# Designing a minibinder for a CUE domain-containing protein

The target is a CUE domain-containing protein from Rosoideae.

Target sequence: MDLQILASVLQESGCDIDATIKSLNELHITEKAKTTGKLPRDNHKPSAVDGTADWVELVIGEMMTATSVDDARARAAKVLQWFQKSIGASFEKENMVLKRAVFVLLQRQKEHEGRSRELKHLKELVAQQQEQLRALEVNNYGLNLHLKQALQCDSNIVPATSFNPDVF

Starting binder: NKILLLIAAAVIGAQAKILADRMDRDMQDILDEYDDDDDDDDDDDELIREIIREILKPRQDFIESLLDAKDELLEKAKS

Co-folded model of the target and the binder:
Amino acid sequence: MDLQILASVLQESGCDIDATIKSLNELHITEKAKTTGKLPRDNHKPSAVDGTADWVELVIGEMMTATSVDDARARAAKVLQWFQKSIGASFEKENMVLKRAVFVLLQRQKEHEGRSRELKHLKELVAQQQEQLRALEVNNYGLNLHLKQALQCDSNIVPATSFNPDVF
Amino acid sequence: NKILLLIAAAVIGAQAKILADRMDRDMQDILDEYDDDDDDDDDDDELIREIIREILKPRQDFIESLLDAKDELLEKAKS
Repeated sequence: MDLQILASVLQESGCDIDATIKSLNELHITEKAKTTGKLPRDNHKPSAVDGTADWVELVIGEMMTATSVDDARARAAKVLQWFQKSIGASFEKENMVLKRAVFVLLQRQKEHEGRSRELKHLKELVAQQQEQLRALEVNNYGLNLHLKQALQCDSNIVPATSFNPDVF
Repeated sequence: NKILLLIAAAVIGAQAKILADRMDRDMQDILDEYDDDDDDDDDDDELIREIIREILKPRQDFIESLLDAKDELLEKAKS
């Protein structure tokens, strides 16, 4: 019931839960390759497996040296327990790193949004100040024109023929 | 001989399923921790999912390699 049912279920379900699975292989293989040999590596214990090929070879070796189906079943259960224990410890560490990374990146995104809002506000303020400056320049020109006309005193009769101070 | 190969394939497939179930659970636990930050901002959810996918990519590759090995062993068992 156990192994034959398990084999048929696995044969049928070949790609059920999947998209999230690829990350583990690279992380385990890459970290071991990156270790650069500083670690004193001894014989590999049942739960000290470095990558996919190592786990596959471990399982094949345990099954091919079994003396009966009952022995193979007992070995399979032990290998699965070792696998769960080894992966559990590794994933706990990686989950802590992942939570820290998500937290940091979310904080950076919130700071970026805040800076974007501030930039928009400052652009609006600059536009308002530029409009005010333009209005003051027009007024200043008009006051200078009035001053020039007043300084001409006496019968300056037709100031409208003088010039167009502005626009078009 | 053949039955031992079938048992090996089943074990490797069970390992892949254990990893997939654990990874889904871990992903959901992480998403739940940041769900309460309240902004209904879809951009934040997409960013979190992208980060999770990137960090979990080696786990996904490992499981796929296990599934490939399982299929190879099943094919050998059929002769």

All structures and binding changes here are a computational model's predictions, not observations.

## Round 1: L19F

Binder L19, in helix 1, rests against target F83, I87 and F91. For predicted binding, is L19F an upgrade or a downgrade?

A downgrade, and the model cannot place the variant reliably. Phenylalanine is hydrophobic like leucine, but its rigid ring is probably too bulky here.

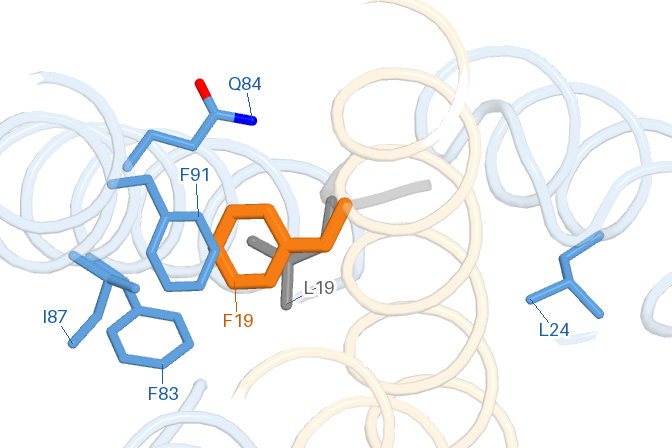
L19F near target F83, I87 and F91, with the old side chain gray, the new one orange and target residues blue. In every panel, a dashed line is a polar contact in that particular model; only those that persist from model to model count as bonds in the text.

## Round 2: R59M, F62Y, L67D

In binder helix 2, R59 touches target F91, forms a salt bridge with E94 and hydrogen-bonds to N95. Binder F62 meets target G51, T52, W55 and F83, while L67 has no steady partner. With R59M, F62Y and L67D, would predicted binding suffer?

Yes, and the pose becomes uncertain. Methionine cannot make arginine's polar bonds, and tyrosine may bury a hydroxyl, but either could be responsible.

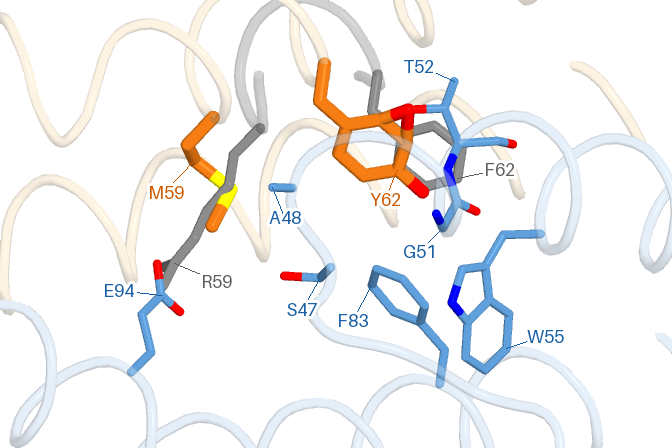
F62Y and R59M near target T52, W55, F83 and E94.

## Round 3: A8F, R22N, D44K, P58E

In binder helix 1, A8 touches target M63, and R22 meets target F91 and E92. In helix 2, D44 lies near the like-charged target E113, and P58 lacks a steady contact. Do A8F, R22N, D44K and P58E make a better or a worse binder?

A much worse one by prediction, with no dependable pose. Replacing tiny alanine with a ring may crowd the interface, though no mutation is isolated.

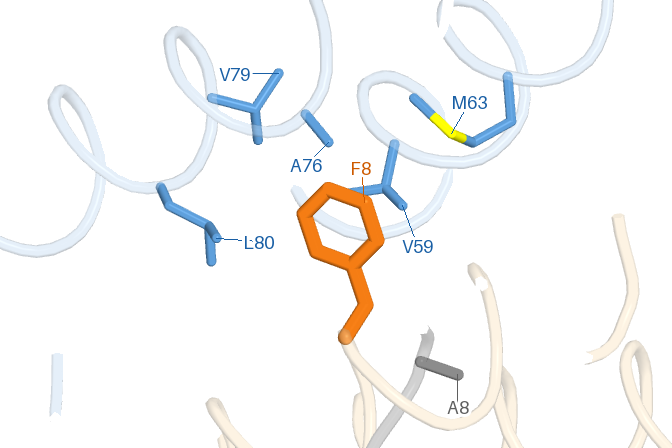
A8F near target V59, M63, A76 and L80.

## Round 4: N1G, D26S, I48K

The binder's terminal N1 grazes target M64, D26 in helix 1 hydrogen-bonds to target N95, and I48 in helix 2 nestles against target V102 and L106. Would N1G, D26S and I48K compromise the binder's hold?

Yes, the predicted hold weakens, and the placement is unclear. A charge on that hydrophobic patch is one suspect, and a lost hydrogen bond is another.

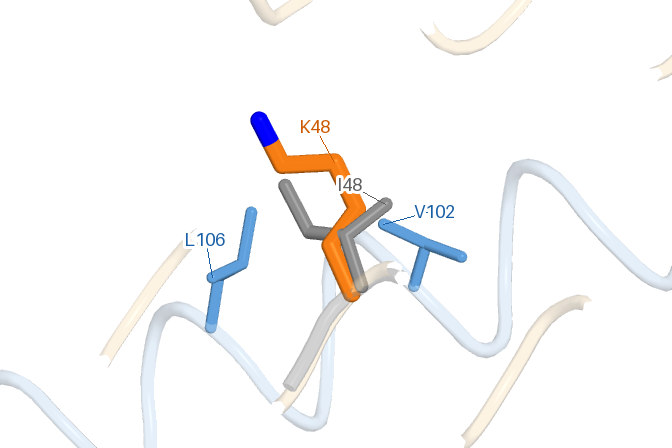
I48K overlaid on the earlier pose, beside target V102 and L106.

## Round 5: A8D

Binder A8 sits against target M63. Is A8D, on its own, an upgrade or a downgrade?

A large predicted downgrade, without a trustworthy pose. Burying a carboxylate against methionine likely strips away its water and offers no partner in return.

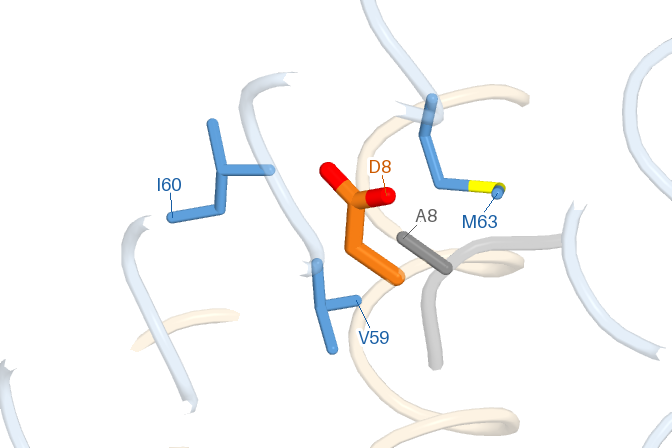
A8D near target V59, I60 and M63.

## Round 6: D26G, Q60N, K70S

Binder D26 bonds to target N95, while Q60 and K70 in helix 2 have no lasting contacts. If D26G, Q60N and K70S were made, would binding suffer?

Yes, predicted binding falls, and the geometry is unresolved. Glycine gives up the side-chain hydrogen bond, and all three replacements tend to favor helices less.

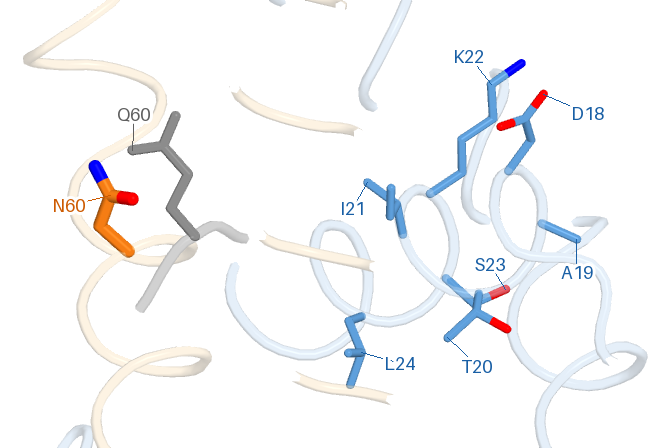
Q60N with target residues D18 through L24.

## Round 7: I7K

Binder I7, early in helix 1, leans on target M63. Does I7K give a better or a worse binder?

A far worse one, the model predicts, and it finds no convincing pose. This end of the interface appears to need hydrophobic cover, which a charged lysine supplies poorly.

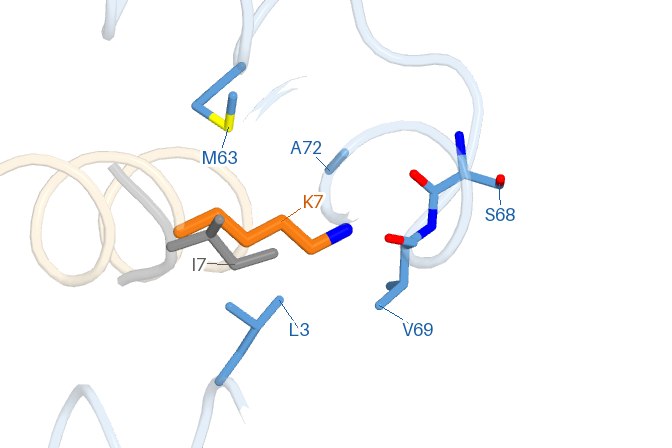
I7K overlaid on the earlier pose, near target M63, V69 and A72.

## Round 8: I30S, I48Y, P58A

Binder I30, in helix 1, touches target L98 and K99. Binder I48 meets target V102 and L106, and P58 has no regular partner. Would I30S, I48Y and P58A loosen the hold?

Yes, severely in the prediction, which settles on no clear arrangement. Serine may leave a gap and tyrosine may overfill its site, while removing proline could reshape helix 2.

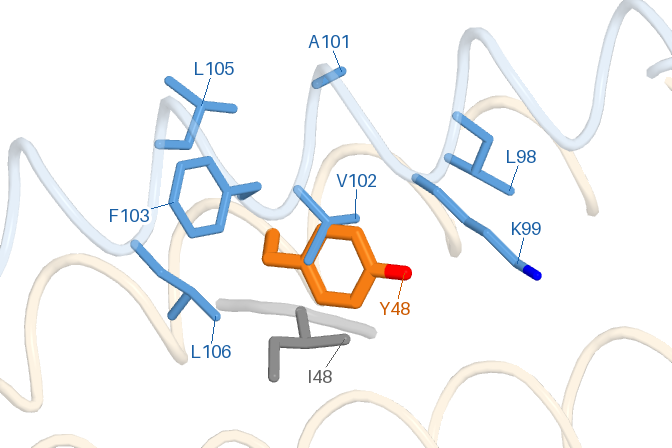
I48Y overlaid on the earlier pose, near target V102, L105 and L106.

## Round 9: I18M, Y34F, I48V

In binder helix 1, I18 touches target Q84, and Y34 lies against target V102, F103 and L106 while hydrogen-bonding to the K99 backbone. Binder I48 shares V102 and L106. Are I18M, Y34F and I48V an upgrade or a downgrade?

A predicted upgrade, and this variant becomes the incumbent. Binder M18 reaches target L80 as well as Q84, F34 trades the hydrogen bond for packing against K99, and V48 keeps its partners. The pose shifts, so binder D29 pairs with target K99, D41 moves away from the repelling target E113, and F62 leaves target G51. Better hydrophobic fit may explain the gain, but the credit is shared.

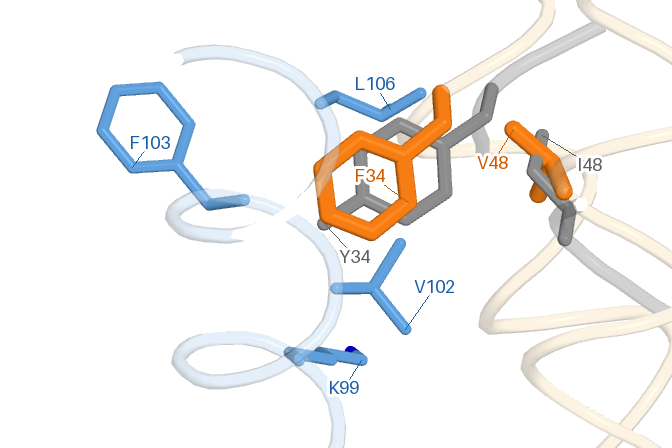
Y34F and I48V beside target K99, V102, F103 and L106.

## Round 10: Q15F

In the incumbent's helix 1, Q15 hydrogen-bonds to target W55 and touches L80 and F83. With Q15F, would binding suffer?

No, predicted binding improves, and the mutation is kept. The ring contacts target W55, V59, V79, L80 and F83, although binder A14 loses touch with L80. Filling this hydrophobic pocket is apparently worth more than the hydrogen bond.

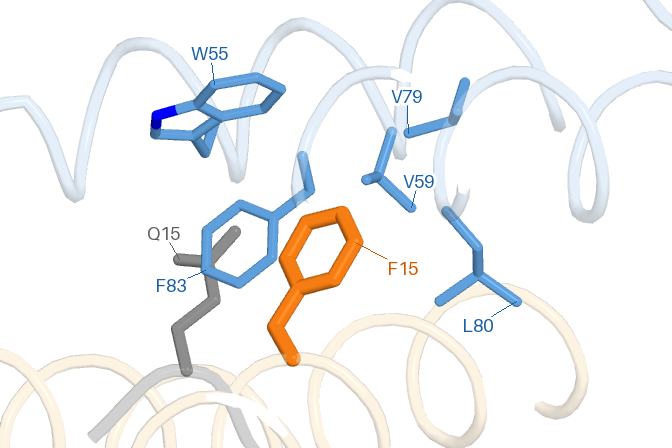
Q15F among target W55, V59, V79, L80 and F83.

## Round 11: A8Y, D26Q, F34V, E50I

Binder A8 meets target M63, D26 bonds to target N95, and F34 covers target K99, V102, F103 and L106. Binder E50, in helix 2, has no steady partner. Do A8Y, D26Q, F34V and E50I make a better or a worse binder?

A much worse one in the model, with no reliable placement. Tyrosine may be too large at position 8, and valine too small at 34.

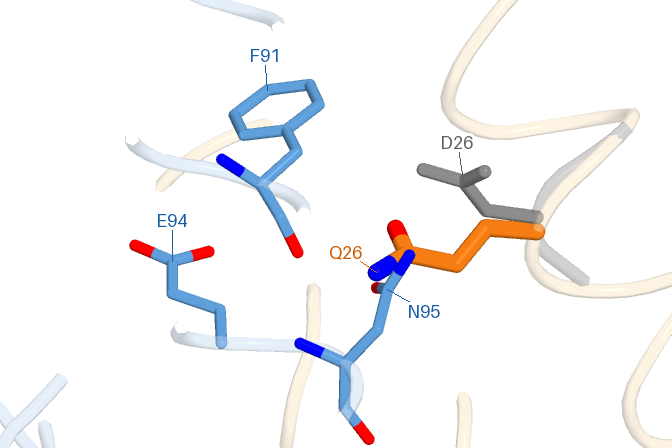
D26Q overlaid on the earlier pose, near target F91, E94 and N95.

## Round 12: V11F, F15D, R22M, R59M

Binder V11, in helix 1, touches target V59 and A76, and F15 fills the pocket by target W55. Both binder R22 and R59 meet target F91, with R59 also bonding to E94 and N95. Would V11F, F15D, R22M and R59M compromise the hold?

Yes, the expected hold is far weaker and the pose doubtful. Aspartate in the hydrophobic pocket is a likely cause, though crowding and lost polar bonds could contribute.

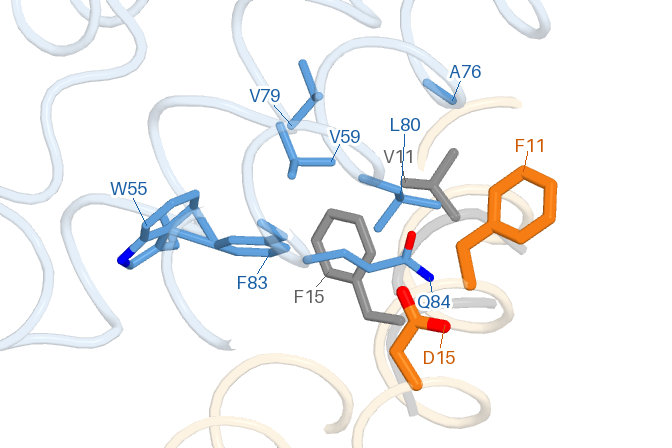
V11F and F15D near target W55, V59, A76, L80 and F83.

## Round 13: E50V, E54W, R59K

In binder helix 2, E50 and E54 lack steady contacts, while R59 engages target F91, E94 and N95. Are E50V, E54W and R59K an upgrade or a downgrade?

A predicted downgrade. In a shifted pose, binder V50 reaches target I21, and W54 meets target M1, L6, L24 and H28. But K59 keeps only F91, and binder L47 and L56 lose target L106 and L98 respectively. The new packing seems not to repay these losses, and lysine's charge does not preserve arginine's bonds.

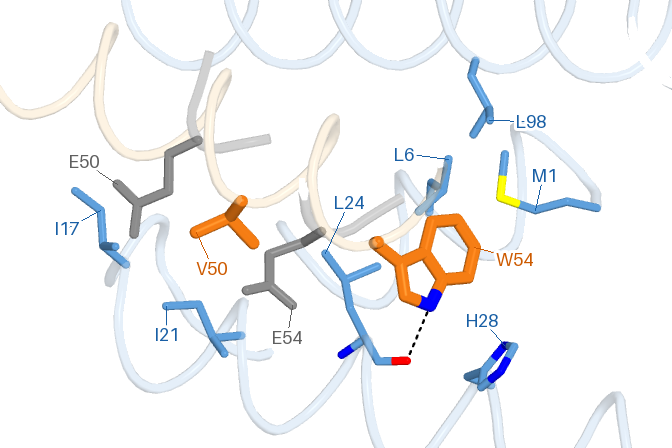
E54W and E50V near target M1, L6, I21, L24 and H28.

## Round 14: F15M, L19V, D24R, L66F

In binder helix 1, F15 occupies the pocket by target W55, L19 touches target I87 and F91, and D24 has no steady partner. In helix 2, L66 touches target T52. With F15M, L19V, D24R and L66F, would binding suffer?

No, computed binding improves, making this the incumbent. Binder F66 spans target T52, W55, V56 and F83. Binder M15 keeps the pocket contacts except target V79, V19 adds target F83, and R24 stays unengaged. Binder A14 regains target L80, while L47 loses target L106 and Q109, and I51 loses target V102. Slimmer side chains may complement the new ring around F83, but none is tested alone.

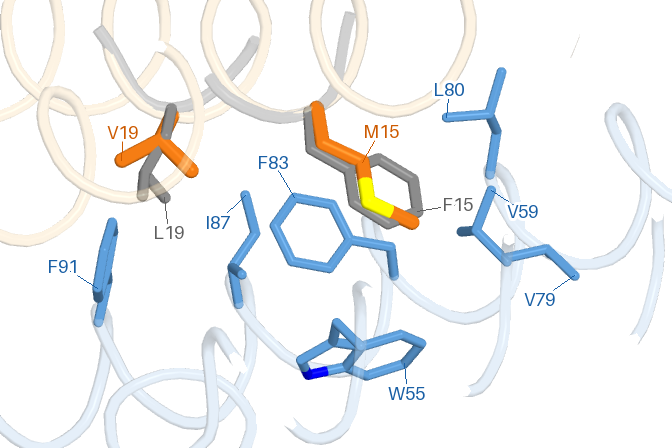
F15M and L19V near target W55, L80, F83, I87 and F91.

## Round 15: I3V, M15R, I51M, S65L

In binder helix 1, I3 brushes target V69 and M15 sits in the pocket. In helix 2, I51 touches target L105 and S65 touches target T52. Do I3V, M15R, I51M and S65L give a better or a worse binder?

A far worse one by prediction, with its position uncertain. Arginine plausibly suits the hydrophobic pocket no better than aspartate, though both arrive with other mutations.

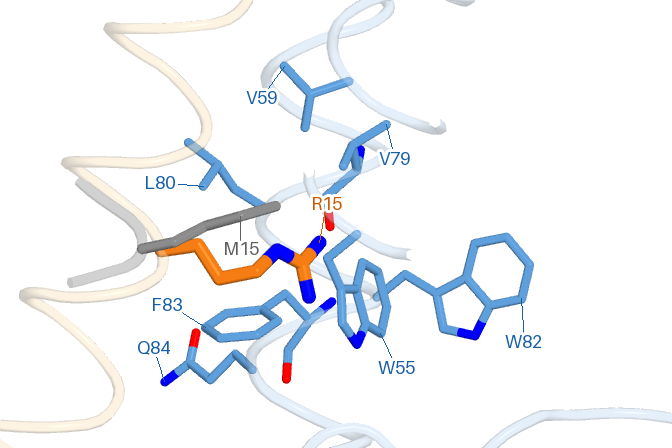
M15R overlaid on the earlier pose, near target W55, V59, L80 and F83.

## Round 16: V11L, M15W, F66T, L73I

Binder V11 meets target V59, A76 and L80, while M15 and F66 share target W55 and F83. Binder L73, late in helix 2, touches target I60. Would V11L, M15W, F66T and L73I weaken the hold?

Yes, the modelled hold drops sharply, and no credible pose emerges. Leucine and tryptophan may overfill neighboring sites, while threonine gives up the ring's broad coverage.

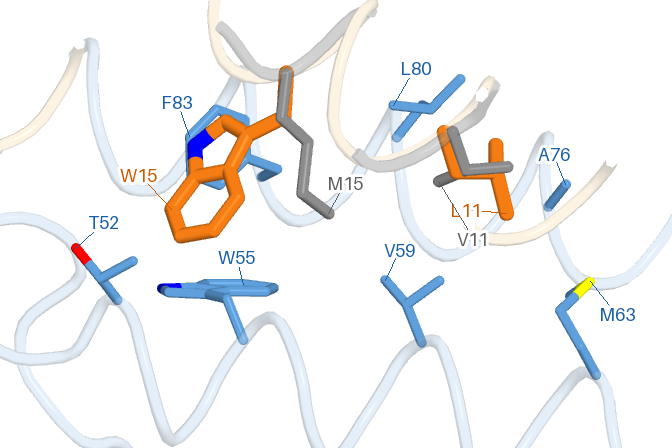
M15W and V11L overlaid on the earlier pose, near target W55, V59, A76 and L80.

## Round 17: I55V

Binder I55, in helix 2, rests on target L24 and L98. Is I55V an upgrade or a downgrade?

Neither; it is a predicted sideways move, and the incumbent stays. Valine keeps both contacts, so isoleucine's extra carbon appears dispensable.

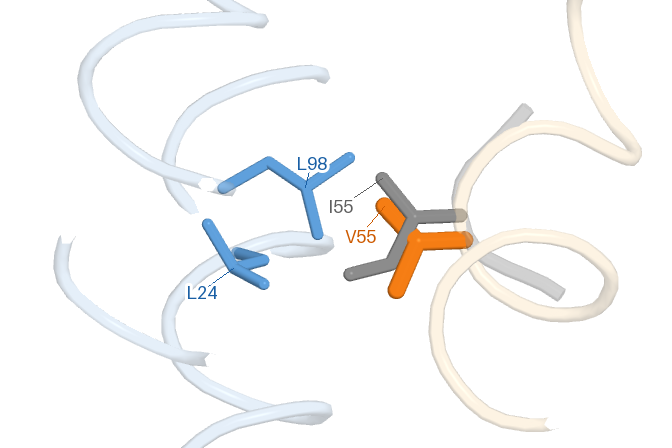
I55V beside target L24 and L98.

## Round 18: L5A, E33D, E54I, R59Y

In binder helix 1, L5 touches target M64, and E33 packs against and forms a salt bridge with target K99. In helix 2, E54 skims target L3, and R59 engages target F91, E94 and N95. With L5A, E33D, E54I and R59Y, would binding suffer?

Yes, predicted binding declines. Binder A5 and I54 have no steady contacts, D33 retains only the salt bridge, and Y59 keeps only F91. As the pose shifts, binder A10 gains target L10 and L47 regains target L106 and Q109, but V48 loses target V102 and L106, and D26 stops packing against target N95. The combined losses probably outweigh the gains.

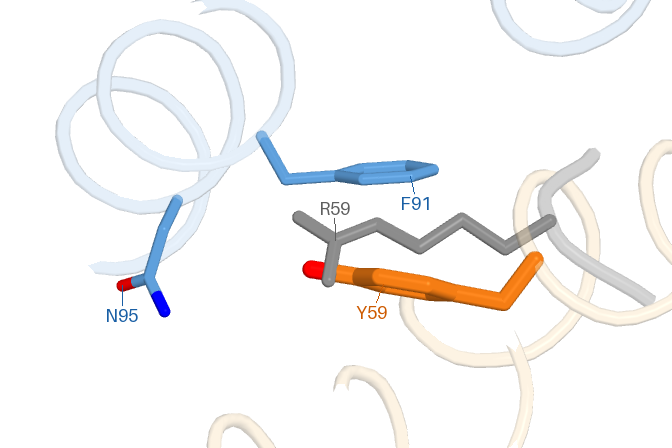
R59Y near target F91 and N95, with the old binder overlaid on the new pose.

## What does this target want from a binder?

The best design comes from round 14 and carries Q15M, I18M, L19V, D24R, Y34F, I48V and L66F. Its interface is modelled confidently, and its predicted binding is far better than the starting binder's.

Final sequence: NKILLLIAAAVIGAMAKMVADRMRRDMQDILDEFDDDDDDDDDDDELVREIIREILKPRQDFIESFLDAKDELLEKAKS

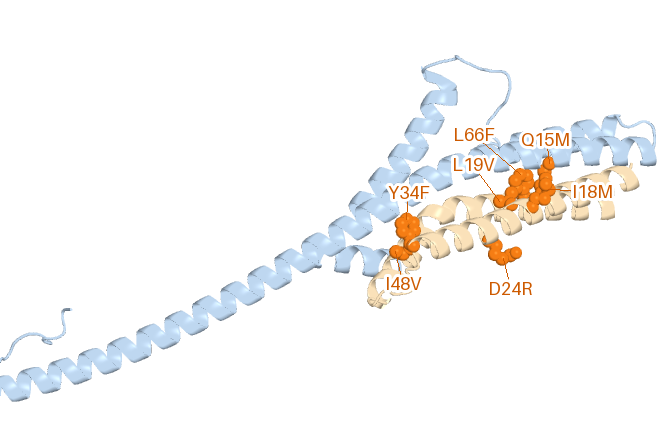
The final complex, with the target pale blue, the binder pale orange and side chains that differ from the start as orange spheres.

The predictions favor two helices lined with well-fitted hydrophobic side chains. Near target M63, they favor a nonpolar residue at binder position 7 and small alanine at 8. Around target W55, L80 and F83, they favor phenylalanine or methionine at binder 15, and the best design surrounds it with V11, M18, V19, F62 and F66. Farther along, binder I30, F34 and V48 cover the target stretch from L98 to L106, and position 55 accepts isoleucine or valine.

The favored polar contacts are binder R59 with target E94 and N95, binder D26 with target N95, and binder E33 with target K99. Every variant replacing R59 or D26 is predicted to be worse, though always alongside other mutations.

The clearest things to avoid, by prediction, are lysine at binder 7, aspartate at 8 and phenylalanine at 19. Combined mutations also argue against charges at 15 or 48, and against extra bulk at 8 or 11.